Mutating a minibinder against a DnaT-like protein

The target is a DnaT-like ssDNA-binding domain-containing protein from Enterobacteriaceae, and the sequence used may be a single domain of it.

Target sequence: MPPIGKFPITDDWMPSDDFVGQAAQWGINLGDRPGYTPVELQQFRDYWKCEGKVKHHLQWEQTFASSLKTSRAKTSTSGASSRRQAGFGISQPDTEIPPGFRG

Starting binder, 82 residues: SSDDQIAFAKAMLATVRSLMNEGGDDTEDDIEFLQQNYSFAQEYYEKAKAAGDEKIVRLLEELLAAIEEAIRKLKARQAAQQ

In silico complex, binder last:
């Protein structure tokens, strides 16, 4: 079980077993369990160990899920440019759902 | 799923209560976390109300109230740390 309260990342830290489900609640699709590779987890630990920050376990999980989303988007972009120039790069609609009362 | 939303709400509620009780390194970071998850909780609350799922509605009401209190306390703490 994760430590209670805020703690720094260590080489022993792991997201909870429900990490994929939790990430989905933040709108982040990590695919099949466990949602990350050992390399991705260790890279996350290495970065945050150097930062010296303390966070609660769920804060760490949100941070990790967000970092996975960002890094995979960059890798996918690099892969797309290598695979084939994205001829229809316009993927976002102008009308993203606004935050606030209606979302 | 409903089970995933219950797990989210319970984990978040425990986290929010812990954040209120701890002395704050990175209070700005904590407030940002709380505000973001308040928005998620509001969205799920409205969906749960529409679905008539009374269990998750009650849990999310408790969560929303806890997040509001935590934000107030952390903002007061942040102002005192100037």
């Amino acid at each position: 079980m994760p430590p209670i309260g805020k703690f720094p990342i260590t080489d022993d830290w792991m997201p909870s077993d429900d990490f994929v489900g939790q990430a989905a609640q933040w709108g982040i699709n990590l695919g099949d369990r466990p949602g990350y590779t050992p390399v991705e987890l260790q890279q996350f630990r290495d970065y945050w160990k150097c930062e010296g920050k303390v966070k609660h376990h769920l804060q760490w999980e949100q941070t990790f899920a967000s970092s996975l989303k960002t890094s995979r988007a960059k890798t996918s972009t690099s892969g797309a440019s290598s695979r084939r120039q994205a001829g229809f790069g316009i993927s976002q609609p102008d009308t993203e759902i606004p935050p606030g009362f209606r979302g | 799923s409903s089970d995933d939303q219950i797990a989210f709400a319970k984990a978040m509620l425990a986290t929010v209560r812990s954040l209120m009780n701890e002395g704050g390194d990175d209070t700005e970071d904590d407030i940002e976390f709380l505000q973001q998850n308040y928005s998620f909780a509001q969205e799920y609350y409205e969906k749960a109300k529409a679905a008539g799922d009374e269990k998750i509605v009650r849990l999310l009401e408790e969560l929303l109230a806890a997040i509001e209190e935590a934000i107030r306390k952390l903002k007061a703490r942040q102002a005192a740390q100037q």

The site includes helical target residues Q22, Q25, W26, L58, Q59 and Q62, along with loop residues K6, D18 and K53 to H56. The binder meets it with its first two helices and the loop between them. All structures and outcomes here are computed, and none has been checked by experiment. Each mutant is made from, and compared with, the best design so far, called the parent. Mutations always refer to the binder.

1. E46->N is predicted to be neutral. Neither the glutamate nor the asparagine at this helix 2 position has a lasting contact with the target, which probably explains why removing the charge matters little. The starting design remains the parent.

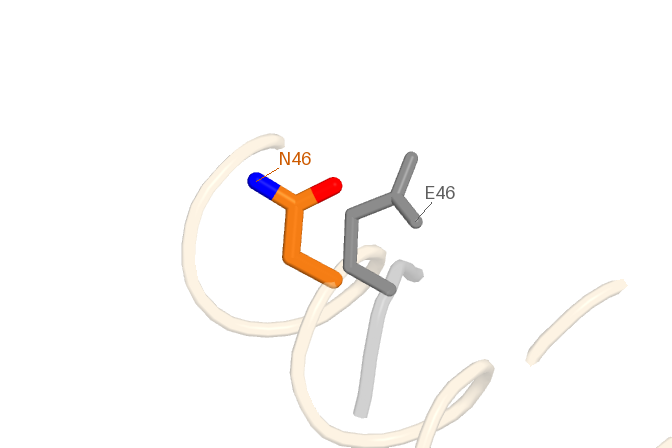
E46->N, with no target residue near enough to draw; in the close-ups the old side chain is gray, the new one orange and target residues blue. Each close-up shows one of several predicted models, with close polar atoms joined by dashes; the text goes by what most predictions agree on, which may be fewer bonds.

2. F8->Y + A11->K is predicted to bind more tightly. In helix 1, F8 rests against target Q22 and Q25, whereas Y8 keeps only Q25. A11 just grazes target L58, but the long, positive lysine forms a salt bridge with target D18 and a hydrogen bond to Q22. These polar links are a plausible source of the gain, although neither mutation is tried alone. This mutant becomes the parent.

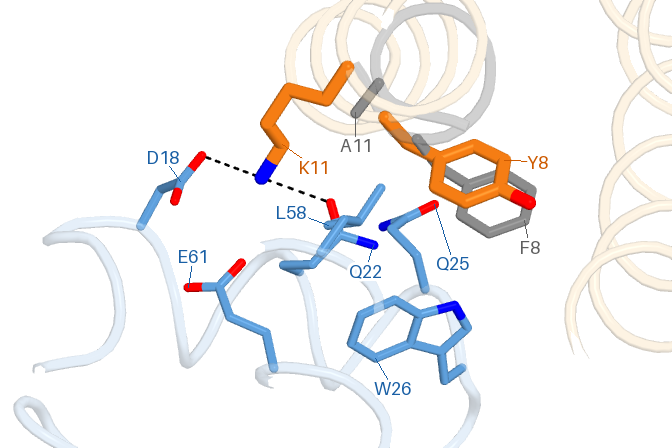
F8->Y + A11->K, with target D18, Q22, Q25, W26, L58 and E61.

3. By the model, Y44->H is more likely to bind. Like the tyrosine, this helix 2 histidine lies against target Q25 and hydrogen-bonds to its backbone. Elsewhere, binder D29 loses its salt bridge to target K55. The smaller ring may fit better, but the contacts do not explain the improvement. H44 joins Y8 and K11 in the new parent.

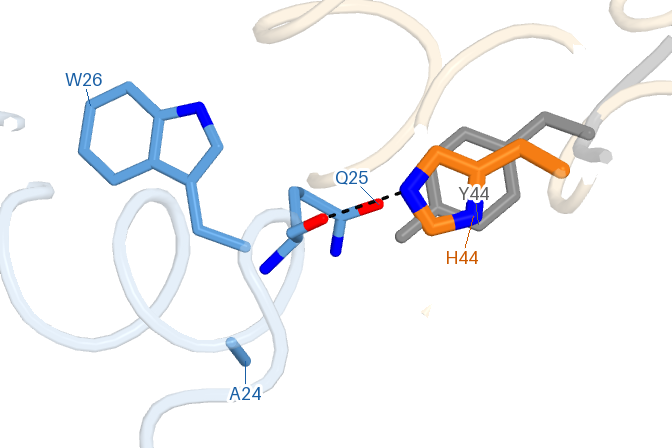
Y44->H, with target A24, Q25 and W26.

4. A9->R + Q36->N is predicted to be deleterious. In helix 1, arginine makes a hydrogen bond to target Q25 that alanine cannot, and binder Y8 gains contacts with target Q22 and W26. In helix 2, however, asparagine is a methylene shorter than glutamine and loses the hydrogen bond to target Q62. Binder D29 also gives up the salt bridge it makes with target K53 in the parent. The pair is dropped.

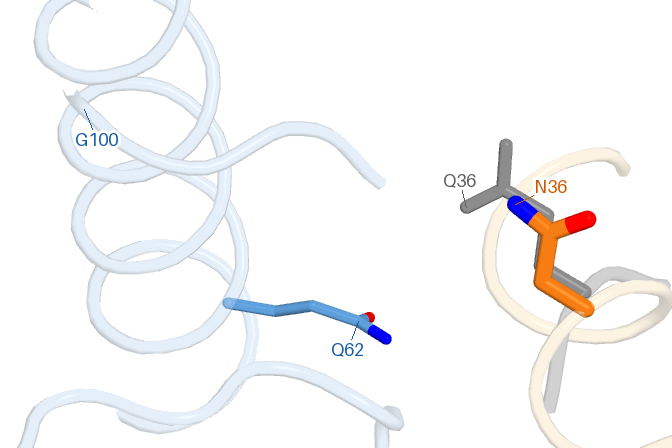
Q36->N, with target Q62 and G100.

5. With Y8->L, the binder is predicted to bind more weakly. Leucine touches target Q22, W26 and L58 as well as the tyrosine's partner Q25, while binder Q36 loses its hydrogen bond to target Q62. Broader contact is thus no guarantee of a better design. A flat ring may suit the amide of Q25 better than a branched chain does, and Y8 stays.

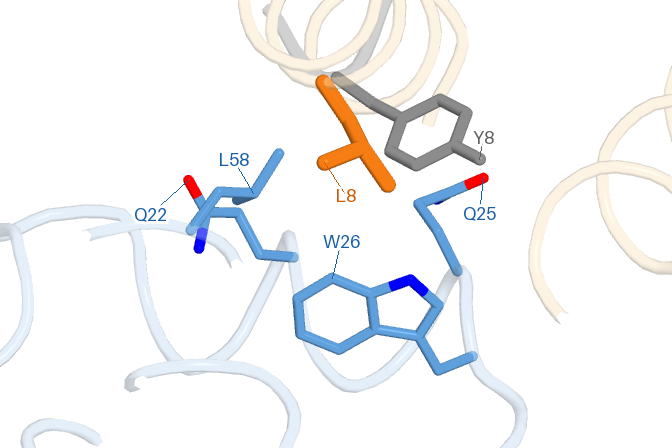
Y8->L, with target Q22, Q25, W26 and L58.

6. A9->R on its own is less likely to bind, by the model. Arginine again adds a hydrogen bond to target Q25, and binder Y8 again reaches target Q22 and W26. These gains do not account for the decline. The result does show that mutant 4 cannot be blamed simply on Q36->N. Alanine is retained.

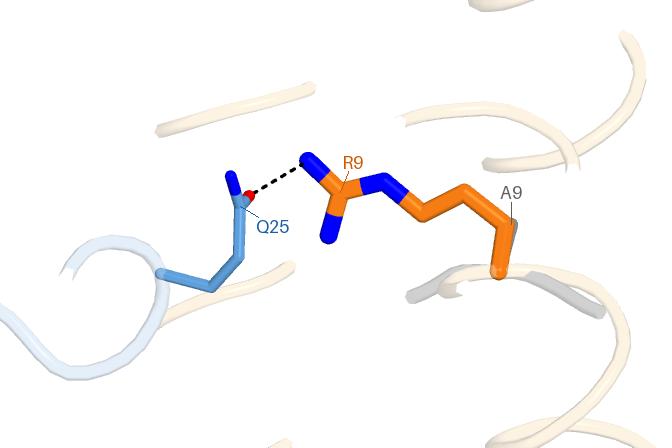
A9->R, with target Q25.

7. D29->F + D30->M is predicted to be strongly deleterious. In the parent, these helix 2 aspartates form salt bridges with target K53 and K6, respectively, and D30 hydrogen-bonds to target Q59. F29 finds no stable partner, M30 only brushes K6, and binder D25 loses its backbone hydrogen bond to K6. New salt bridges, from binder K11 to target E61 and binder D26 to target K6, do not compensate. Hydrophobic side chains appear poorly matched to this lysine-rich patch, and both aspartates stay.

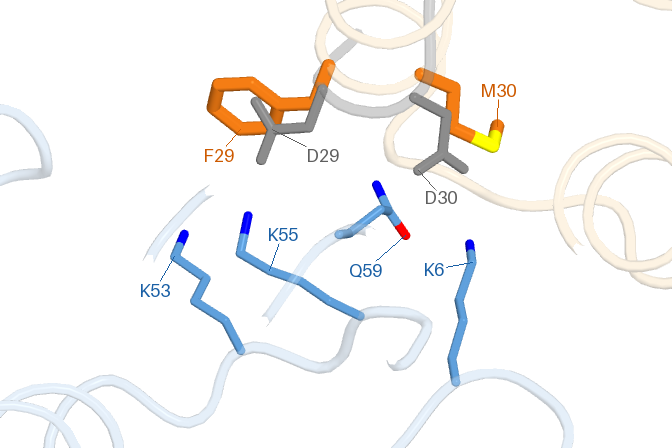
D29->F + D30->M, with target K6, K53, K55 and Q59.

8. The model makes A41->F less likely to bind. The helix 2 alanine has no persistent target contact, and the much larger ring only skims target Q25. Binder Y8 picks up target D18, G21 and Q22, perhaps because the added bulk displaces it. The contacts give no clear cause for the loss, and the parent is kept.

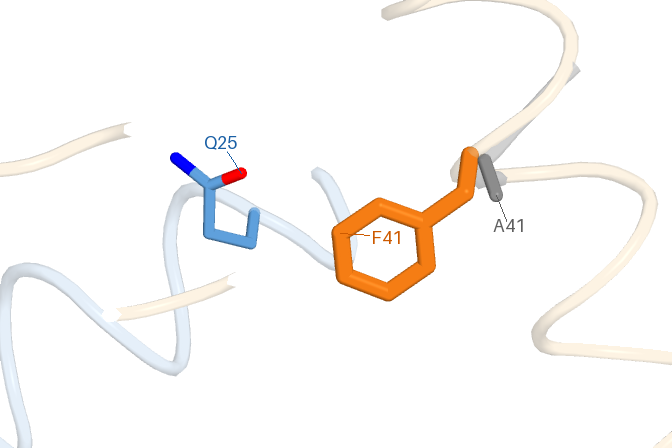
A41->F, with target Q25.

9. D4->E + M12->Y is predicted to bind much more weakly. In helix 1, E4 loses the aspartate's faint contacts with target G21 and Q25. Y12 keeps the methionine's contact with target L58, leans on W26 and hydrogen-bonds to Q22 and W26, while binder Y8 gains target G21 and Q22. A rigid ring may fit less comfortably than flexible methionine, but the contacts alone would not suggest such a decline. Neither mutation is kept.

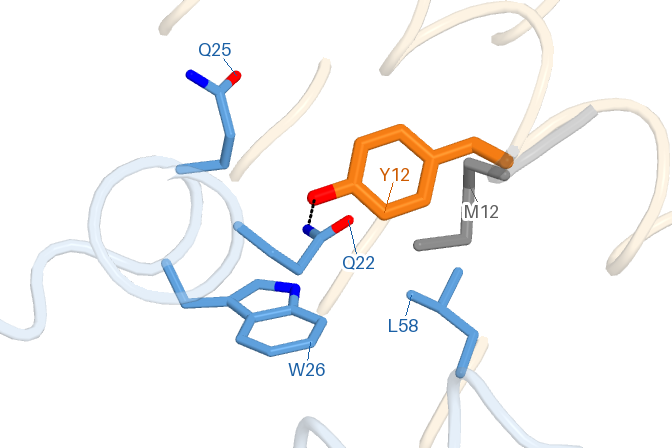
M12->Y, with target Q22, Q25, W26 and L58.

10. For Y8->L + H44->I, the predicted effect is strongly deleterious. L8 touches target Q25 and L58, and the bond from binder Q36 to target Q62 again disappears, though binder D29 regains target K55. Isoleucine has no polar group to replace the histidine's hydrogen bond to the Q25 backbone and hardly reaches that residue. Since Y8->L alone costs less, losing H44 probably adds to the damage. The parent stands.

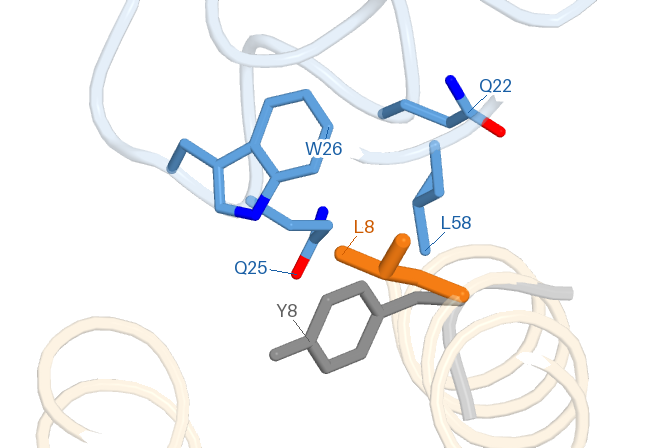
Y8->L, with target Q22, Q25, W26 and L58.

11. D4->E + M12->F is far less likely to bind, by the model. E4 again has no lasting partner, while F12 takes over the contact with target L58. Binder Y8 gains target Q22 and binder F33 gains L58, but binder Q36 lets go of target Q62. Both aromatic replacements of M12 fare badly, yet both come with D4->E, so the cause remains unassigned. The pair is discarded.

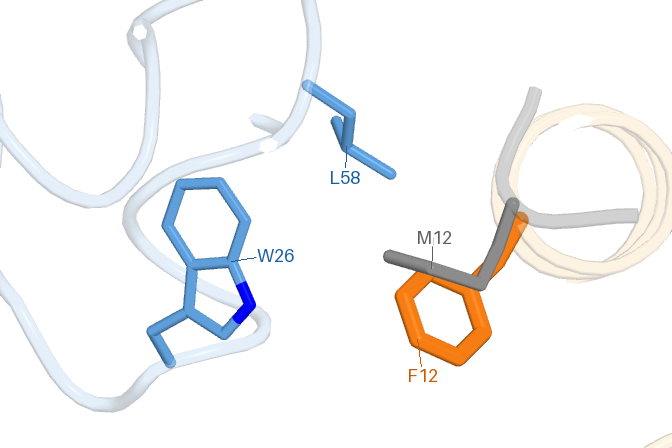
M12->F, with target W26 and L58.

12. M12->T + D30->E is predicted to bind far more weakly. The shorter threonine still touches target L58. Glutamate preserves the salt bridge to target K6 but loses the hydrogen bond to Q59, and binder D25 loses its backbone bond to K6. Added contacts from binder D29 to target K55 and binder F33 to target L58 do not rescue it. Length may matter as well as charge at position 30, though T12 could also be responsible. M12 and D30 remain.

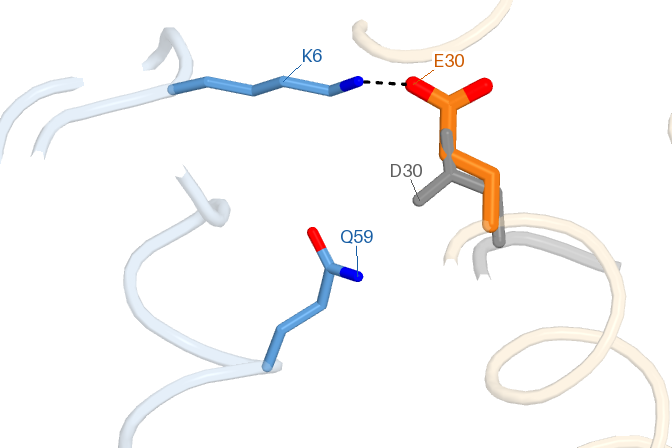
D30->E, with target K6 and Q59.

13. D25->N is predicted to be neutral. This binder loop residue hydrogen-bonds to target K6 through its backbone both before and after the change, which likely makes its side-chain charge dispensable. The parent is unchanged.

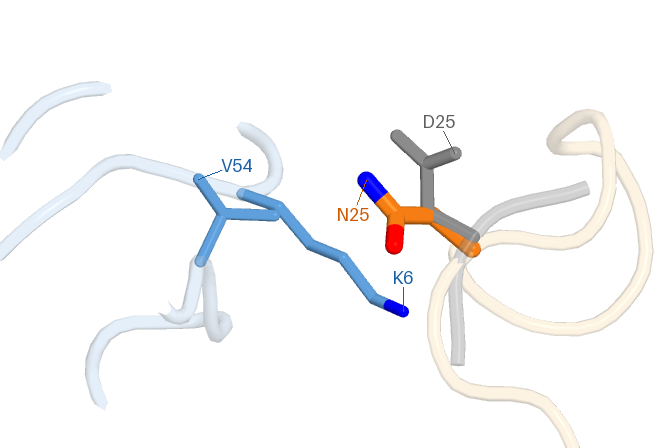
D25->N, with target K6 and V54.

14. Weaker binding is predicted for Q5->R + F40->I. At position 5 in helix 1, both side chains merely graze target Q25. At position 40 in helix 2, both lie against target W26. Isoleucine may match the flat indole less well than an aromatic ring does, but the contacts are unchanged and neither mutation is isolated. Both are dropped.

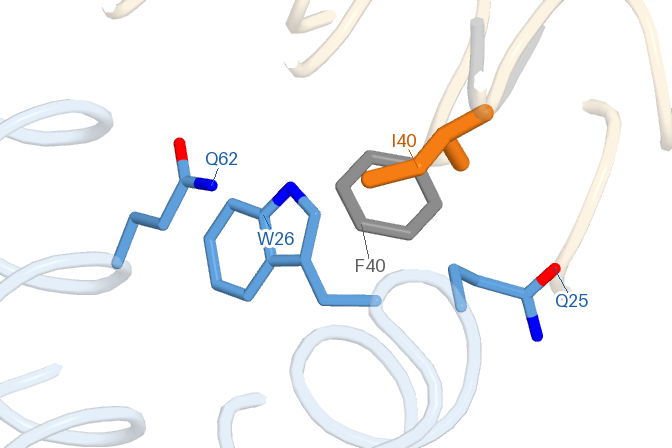
F40->I, with target Q25, W26 and Q62.

15. D4->S + H44->Q is predicted to be deleterious. S4 keeps only a faint contact with target Q25, losing G21. Q44, although polar, reproduces neither the histidine's close packing with Q25 nor its bond to that residue's backbone. Together with mutant 10, this suggests that position 44 needs both a ring and a hydrogen-bonding group, though D4->S may contribute. The parent is retained.

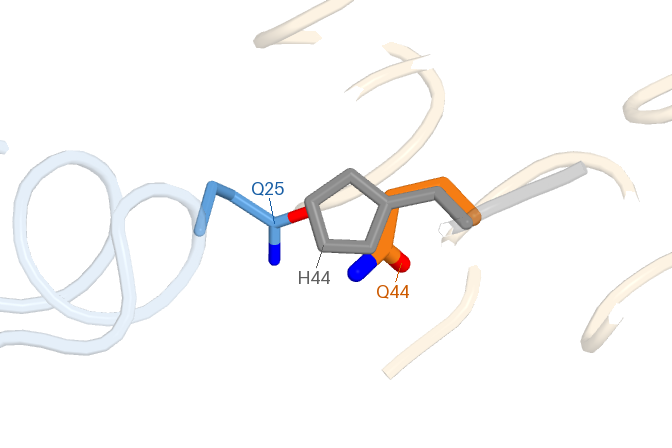
H44->Q, with target Q25.

16. By the model, F33->L + Q36->Y is much less likely to bind. In helix 2, F33 spans target Q59 and Q62, while leucine reaches only Q59. Y36 rests against target W26 and Q62 but lacks the glutamine's hydrogen bond to Q62. Binder D25 also loses target K6, although binder D29 gains K55 and H44 adds a hydrogen bond to target Q25. Disturbing these partners of Q62 together is a plausible cause, and the pair is not adopted.

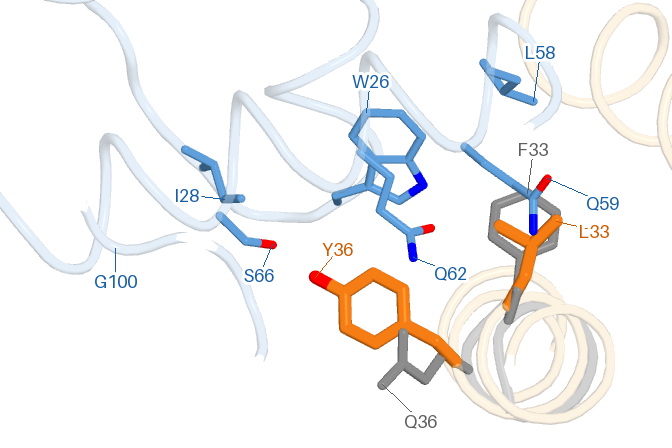
F33->L + Q36->Y, with target W26, I28, L58, Q59, Q62, S66 and G100.

The best design overall is mutant 3, carrying F8->Y + A11->K + Y44->H. Its interface is modelled with confidence, and it is predicted to be far more likely to bind than the starting design.

Final sequence: SSDDQIAYAKKMLATVRSLMNEGGDDTEDDIEFLQQNYSFAQEHYEKAKAAGDEKIVRLLEELLAAIEEAIRKLKARQAAQQ

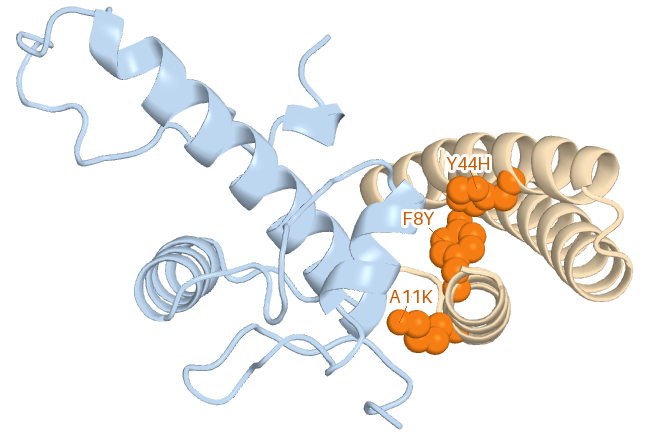
The final complex, with the target pale blue, the binder pale orange and the side chains that differ from the start as orange spheres.

On helix 1, the predictions favor tyrosine at position 8 against target Q25, lysine at 11 reaching target D18 and Q22, and methionine at 12 against target L58. Binder T15, S18, L19 and E22 surround target H56, but are never varied. On helix 2, they favor aspartates at 29 and 30 facing target K53 and K6, phenylalanines at 33 and 40 against target Q62 and W26, and amides at 36 and the unvaried 37 bonding to Q62. Position 44 does best with histidine, a small polar ring that reaches the backbone of target Q25. Many of these preferences rest on paired mutations and are therefore tentative.

The predictions argue against bulky replacements for the binder's alanines at 9 and 41, hydrophobic residues opposite the target's lysines, and non-aromatic residues at 8 or 44. They also caution against collecting new contacts at the expense of the existing hydrogen bonds to target K6, Q25, Q59 and Q62.